# Side-chain replacements in a minibinder against a Next to BRCA1 central domain-containing protein

A tryptophan is the only aromatic residue in the site studied here, among the strands and loops of a Next to BRCA1 central domain-containing protein from a Gemmatimonadota bacterium. All structures and binding outcomes below were computed, and none was measured.

Target sequence, possibly a single domain: MRPNRIALFAIPLLSLVAIQPPASAQIGQGQQEIQITRTAATVAQPQEEVWDVMPYTHATLQLKVTELSLTGGASIHFYLQTSNTLSDQDWVPMDTLTVPAAATMPQFDIVELSLDSPNPLGHYLRWQAEFSHSSSTQYAVFWVDLVGRR

Starting 65-residue binder: MIYYQLILTNKEGNRIIARGYSLDGFDDDDDKYYIAYSIDDNGKPRLIIVPKEDIVKKEIIEVEE

Predicted complex (target, then binder):
């Protein structure tokens, strides 16, 4: 049995509901908060979650930190990184946001990347967070939104 | 309704709890991190990333509401 009744004639009308083609598209994890907890020095975006930005010539990354619990006197560093490969040794920091334990939430950063800028756009983008102090009770909650353009 | 909890206990005995409607969202394949595609108390998605080196105990339980 062929499901010919599935939406074949309604696809043009679905542009009224959900399928508006945007001039740019949000990719990756942009719509969910990320919680990290750790005693190790760094936490990096898992490899299966990094952004493949090959289709794009420009990208805007926005970081929003909404919750933070750090040891007194500590900071967290958020590195926005690019690479042409997925090898751990190839990632290069493009921008850094440093948030001290006493900071008022939320904290924001935005960076624009392009093929022709001092912050060149590689094949992949990721975030990495570095806690200045090691403690098993530290955590951060943040959002990273990526908008790619051609 | 049935949901699942991933419970990660750290070296100080603190628990990190991820909730989900499917076990498929609890990813243990990464060599460095436990990764949970979880929901928060309001039902909104939250990705939880926990270094495995911080964790001494992993439990998954089924909960009936």

The binder's fourth strand paired with the target strand around Q35, and its side chains reached the target's P46 and W127. Each round made replacements in the template, the best binder so far, and was compared with it.

## 1. Y33E + L47H

Binder Y33, in strand 3, rested on target V43 and hydrogen-bonded to the A44 backbone. L47, in strand 4, lay against target Q32 and I34, pairing through its backbone with E33 and Q35. The variant ranked worse and could not be placed reliably. Making both positions more polar may have weakened nonpolar packing.

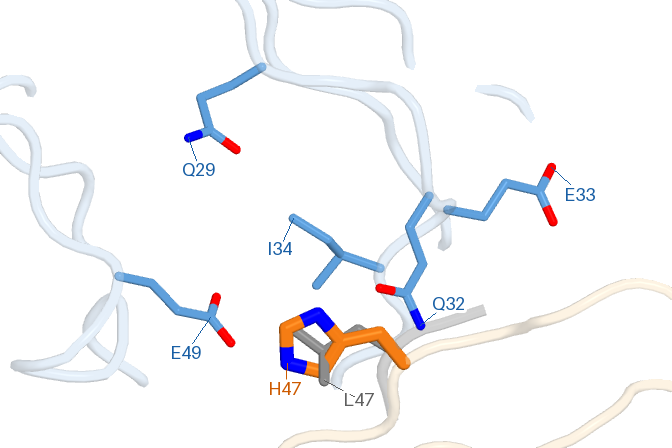
L47H near target Q32, E33 and I34, with the old side chain gray, the new one orange and target residues blue. These views use one predicted model apiece and draw its polar contacts as dashes; some don't hold up in repeat predictions, and the text doesn't count them.

## 2. Y33F + I49N

Binder Y33 bonded to target A44, while I49, in strand 4, touched target P46 and W127 and made backbone bonds with Q35 and T37. A large predicted loss followed, with no dependable pose. Phenylalanine lacks tyrosine's hydroxyl, and asparagine puts an amide against nonpolar rings, so either could have been responsible.

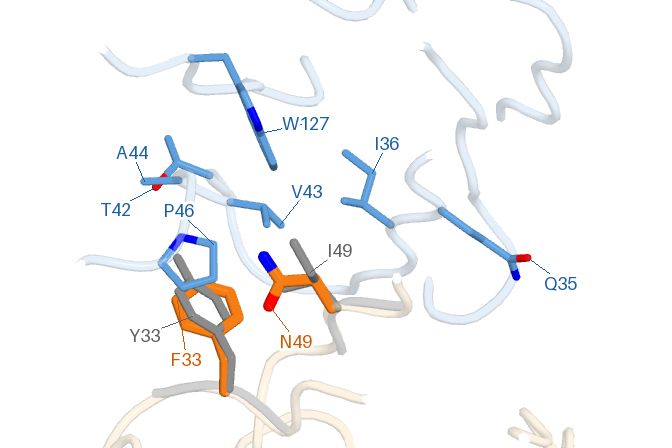
I49N + Y33F laid onto the earlier pose, near target V43, A44, P46 and W127.

## 3. Y33H + V50R

Binder Y33 covered target V43, whereas V50, in strand 4, only grazed target T37. This was a much poorer predicted binder, and its placement was uncertain. Histidine may have been too short to reproduce tyrosine's contacts, although the bulky arginine could also have interfered.

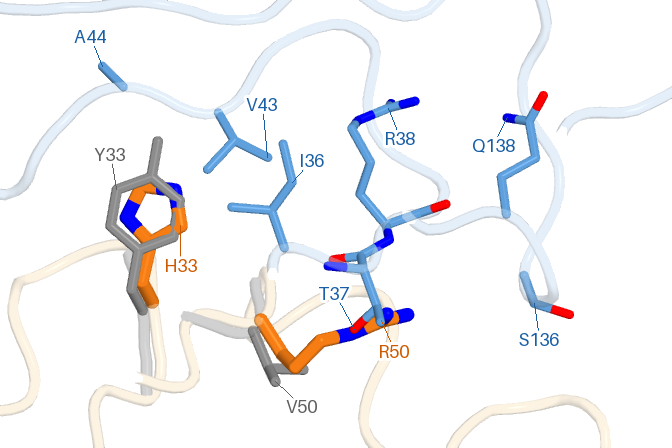
Y33H + V50R laid onto the earlier pose, near target T37, V43 and A44.

## 4. E12P + I49D

The binder's loop residue E12 touched and hydrogen-bonded to target S136, and I49 sat against target P46 and W127. The pair ranked far worse and yielded no trustworthy pose. Burying a carboxylate beside those rings would probably be costly, and proline may have constrained the loop.

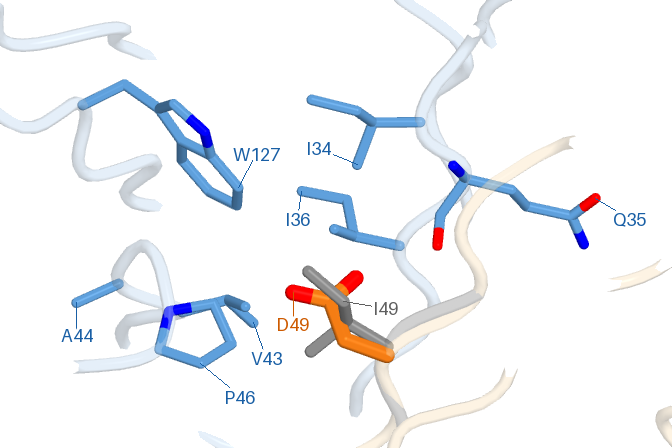
I49D laid onto the earlier pose, near target P46 and W127.

## 5. P45R + L47A

In binder strand 4, P45 contacted target Q32, and L47 contacted both Q32 and I34. The ranking was essentially unchanged, and the template stayed. R45 merely brushed the target, while A47 lost target I34 but kept Q32 and the strand pairing. This suggested that position 47 did not need a large side chain.

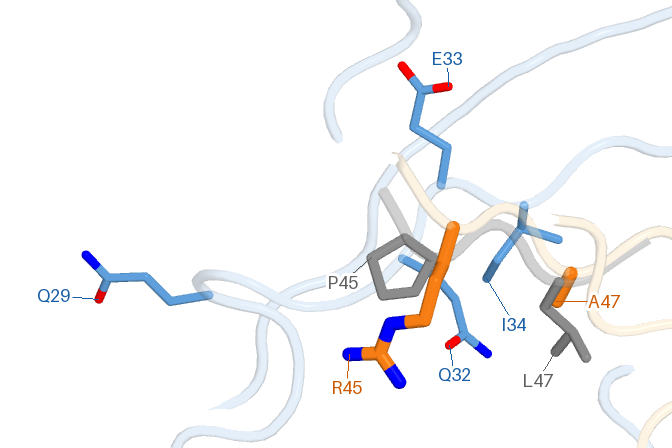
L47A + P45R near target Q32, E33 and I34.

## 6. I35M + I49Y

Binder I35, in strand 3, shared target P46 with I49, which also reached W127. The result was a predicted loss, without a reliable pose. Taken with the asparagine and aspartate variants, this hinted that position 49 needed a compact nonpolar group, though methionine's effect was not separated.

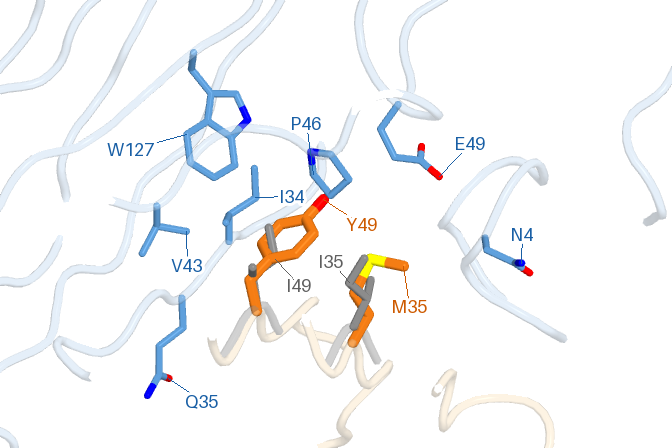
I49Y + I35M near target I34, P46 and W127.

## 7. R46V + P51V

Binder R46, in strand 4, formed a salt bridge with target E33, hydrogen-bonded to Q35 and lay across Q35 and V141. P51 lightly touched target T37, R38 and V43. These replacements were expected to reduce affinity, and the pose was unresolved. Valine offers neither arginine's charge nor its reach, which may explain the decline.

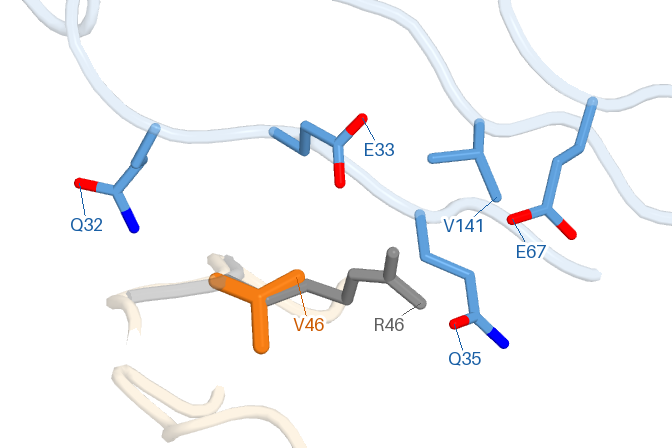
R46V laid onto the earlier pose, near target E33, Q35 and V141.

## 8. E12L + R46W

Binder E12 hydrogen-bonded to target S136, and R46 paired with target E33. The variant ranked far worse, with no credible placement. Tryptophan could supply surface for packing but no positive charge for the glutamate, a plausible cause that the accompanying leucine left unproven.

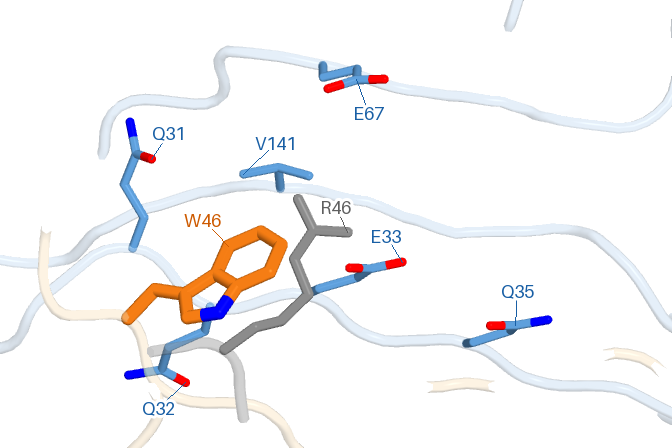
R46W near target E33, Q35, E67 and V141.

## 9. D30E + R46A

The binder's loop residue D30 lay near the like-charged target E48, while R46 engaged target E33, Q35 and V141. The predicted loss was large, and no pose was secure. Glutamate preserved the potential repulsion, and alanine removed nearly all of the arginine side chain, probably forfeiting its contacts.

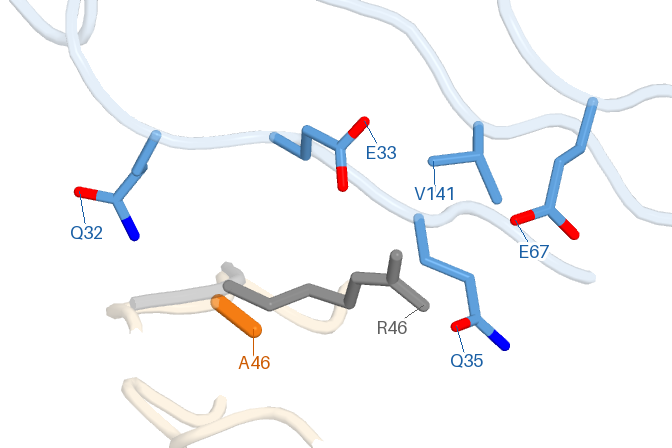
R46A laid onto the earlier pose, near target E33, Q35 and V141.

## 10. R46M + I49S

Binder R46 bridged to target E33, and I49 covered target P46 and W127. Replacing both gave a far poorer predicted binder that could not be positioned with confidence. Methionine is long but uncharged and serine is small and polar, so ionic and nonpolar contacts were probably lost together.

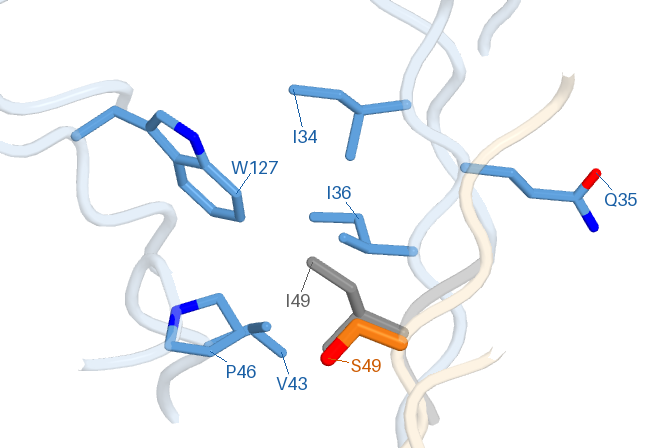
I49S laid onto the earlier pose, near target I34, P46 and W127.

## 11. Y37F + L47F

Binder Y37, in strand 3, touched and hydrogen-bonded to target E49, while L47 met target Q32 and I34. The variant ranked about level with the template, which was kept. The pose shifted: F37 lost target E49, and F47 retained Q32 and the strand pairing. Binder D27 and D30 moved away from target E48, perhaps offsetting the lost bond.

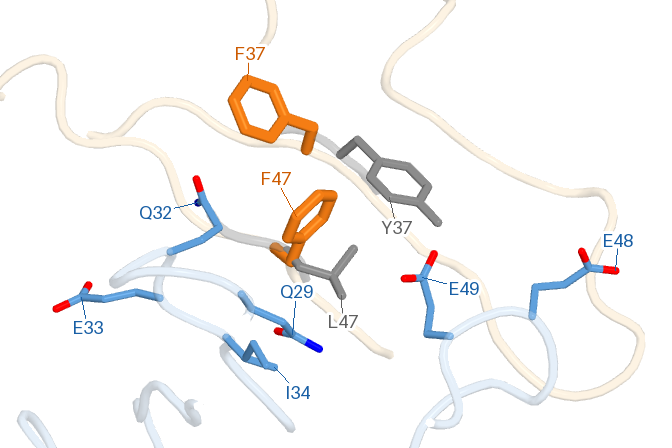
L47F + Y37F near target Q32, I34 and E49.

## 12. D30Y + R46M

Binder D30 faced the acidic target E48, and R46 held the salt bridge to target E33. This combination ranked worse and left the pose in doubt. Any relief of repulsion at position 30 apparently failed to compensate for losing the arginine, whose removal had accompanied a decline every time.

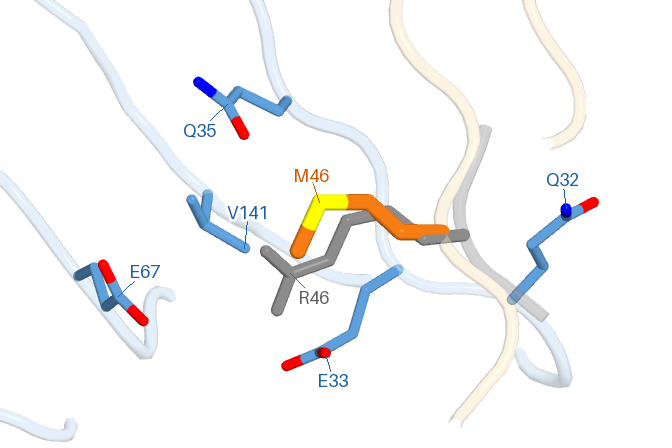
R46M near target E33, Q35 and V141.

## 13. E12L + L47Y

Binder E12 bonded to target S136, and L47 rested on target Q32 and I34. The pair produced a predicted gain and became the template. L12 gave up the hydrogen bond but lay against target T39 and S136, while Y47 preserved leucine's contacts. Binder N10 and N14 formed hydrogen bonds to target T137, although Y37 lost its bond to target E49.

A better-seated loop may have helped, but neither replacement was tested alone. Leucine's acceptance here pointed to R46W as the likelier problem in round 8.

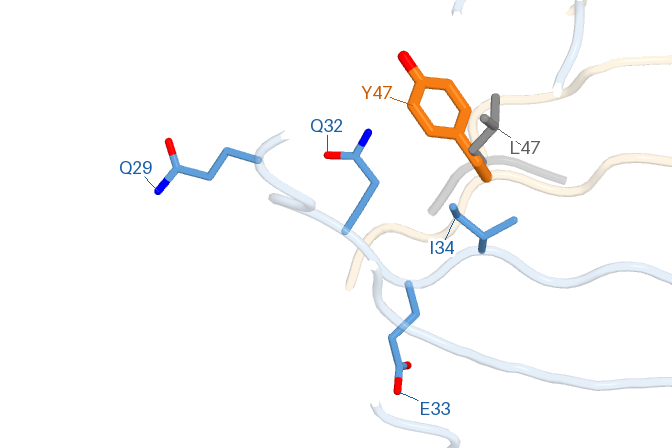
L47Y near target Q32, E33 and I34.

## 14. D30N + I48V

In the new template, binder D30 only skimmed target P46, and I48, in strand 4, skimmed target Q35. The variant was a better predicted binder and was carried forward. N30 hydrogen-bonded to target E48, while V48 remained marginal. An amide can donate a bond to a carboxylate that aspartate would repel, a plausible though unisolated source of the gain.

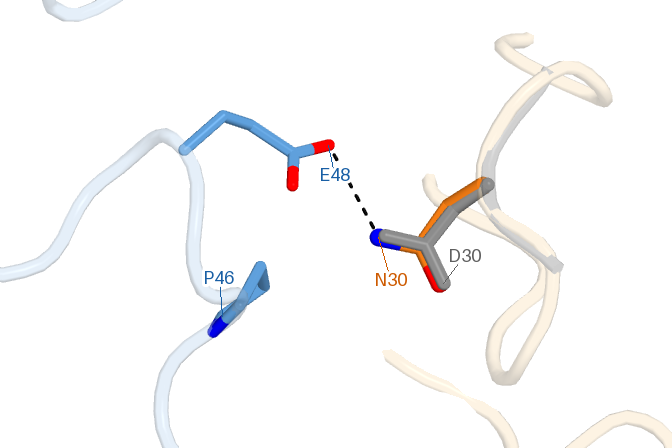
D30N near target P46 and E48, with the old binder laid onto the new pose.

## 15. V48I + E53A

Binder V48 made slight contact with target Q35, and the loop residue E53 had no consistent partner. A predicted loss resulted, so the template was retained. I48 still hardly reached target Q35, and A53 found no steady contact. The contacts did not explain this outcome.

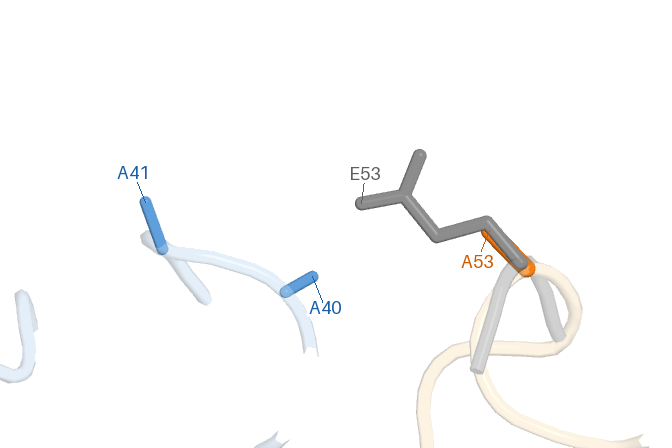
E53A near target A40 and A41.

## 16. N14D + I35L

Binder N14, in strand 2, touched and hydrogen-bonded to target T137, and I35 lay on target P46. The replacements were expected to enhance affinity, and both entered the template. D14 kept the same contacts, L35 only grazed target P46 and E49, and binder I49 gained target I34. Aspartate may accept threonine's hydrogen bond more strongly, or the nonpolar patch may have packed better.

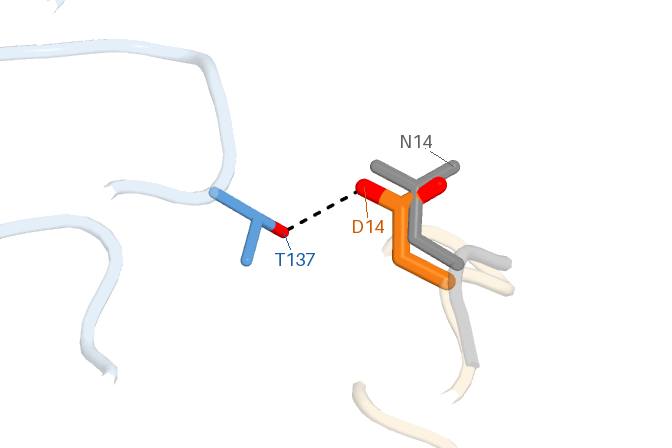
N14D beside target T137.

## 17. Y37E + P45R

Binder Y37 now leaned on target Q32, and P45 lightly touched target Q32 and E33. There was no clear predicted change, and neither replacement was adopted. E37 and R45 both made only glancing contact, suggesting that these peripheral positions tolerated charge.

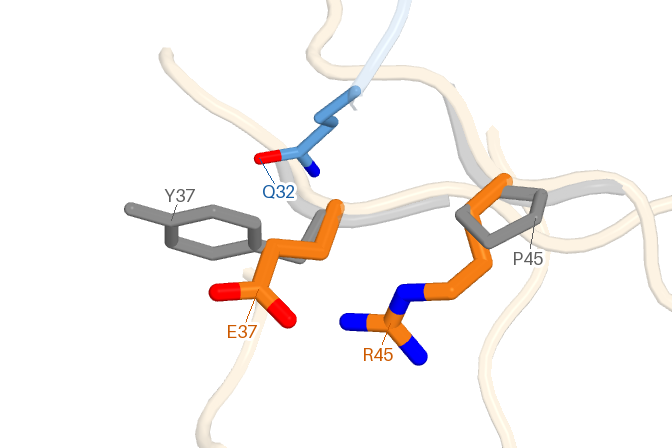
P45R + Y37E near target Q32.

## 18. Y33F + Y47W

Binder Y33 covered target V43, A44 and P46 and bonded to the A44 backbone. Y47 paired with the target strand, touched Q32 and by now hydrogen-bonded to target E49. The variant ranked far worse. W47 kept these contacts, but F33 lost both packing and hydrogen bonding with target A44. The missing hydroxyl was the likelier cause, consistent with round 2, although tryptophan's bulk could have contributed.

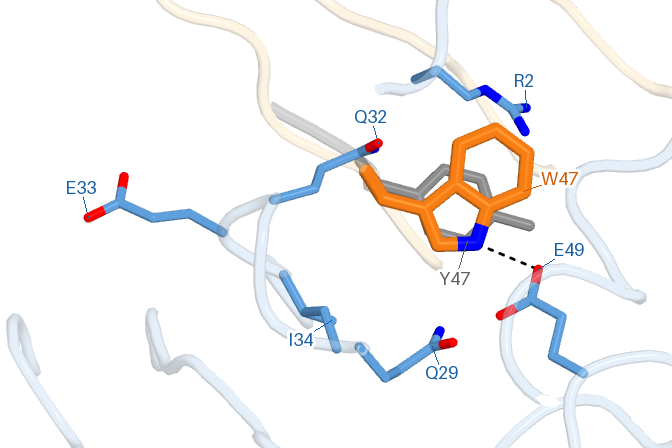
Y47W near target Q32, E33, I34 and E49.

## The final design

The best design came from round 16 and carried E12L + N14D + D30N + I35L + L47Y + I48V. It ranked far better than the start, with a confidently predicted interface.

Final sequence: MIYYQLILTNKLGDRIIARGYSLDGFDDDNDKYYLAYSIDDNGKPRYVIVPKEDIVKKEIIEVEE

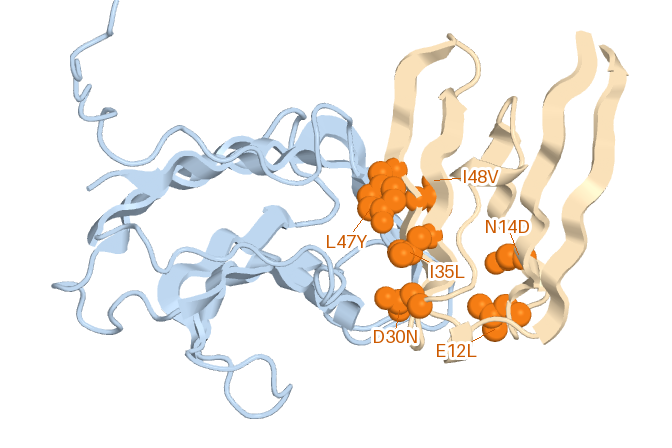
The final complex, with the target pale blue, the binder pale orange and side chains that differ from the start as orange spheres.

## What the predictions favor

The predictions favored a binder strand paired with target E33 and Q35, supported by three residues. Binder R46 supplied a long, positive side chain for target E33 and E67. I49 fitted a compact hydrophobic group against target I34, I36, P46 and W127. Y33 offered a ring for target V43 and P46 and a hydroxyl for the A44 backbone. Every variant altering one of these ranked lower, though always with a second replacement present.

Around this core, the favored design placed leucine at binder position 12 against target T39 and S136, aspartate at 14 beside target T137, and a neutral amide at 30 for target E48. Tyrosine at 47 reached target E49, and binder E53 and D54 formed salt bridges with target R38. Binder positions 37, 45 and 47 appeared more tolerant of change.

The predictions argued against removing the charge at binder position 46, putting polar or bulky groups at 49, losing the tyrosine hydroxyl at 33, and leaving an acidic side chain facing target E48.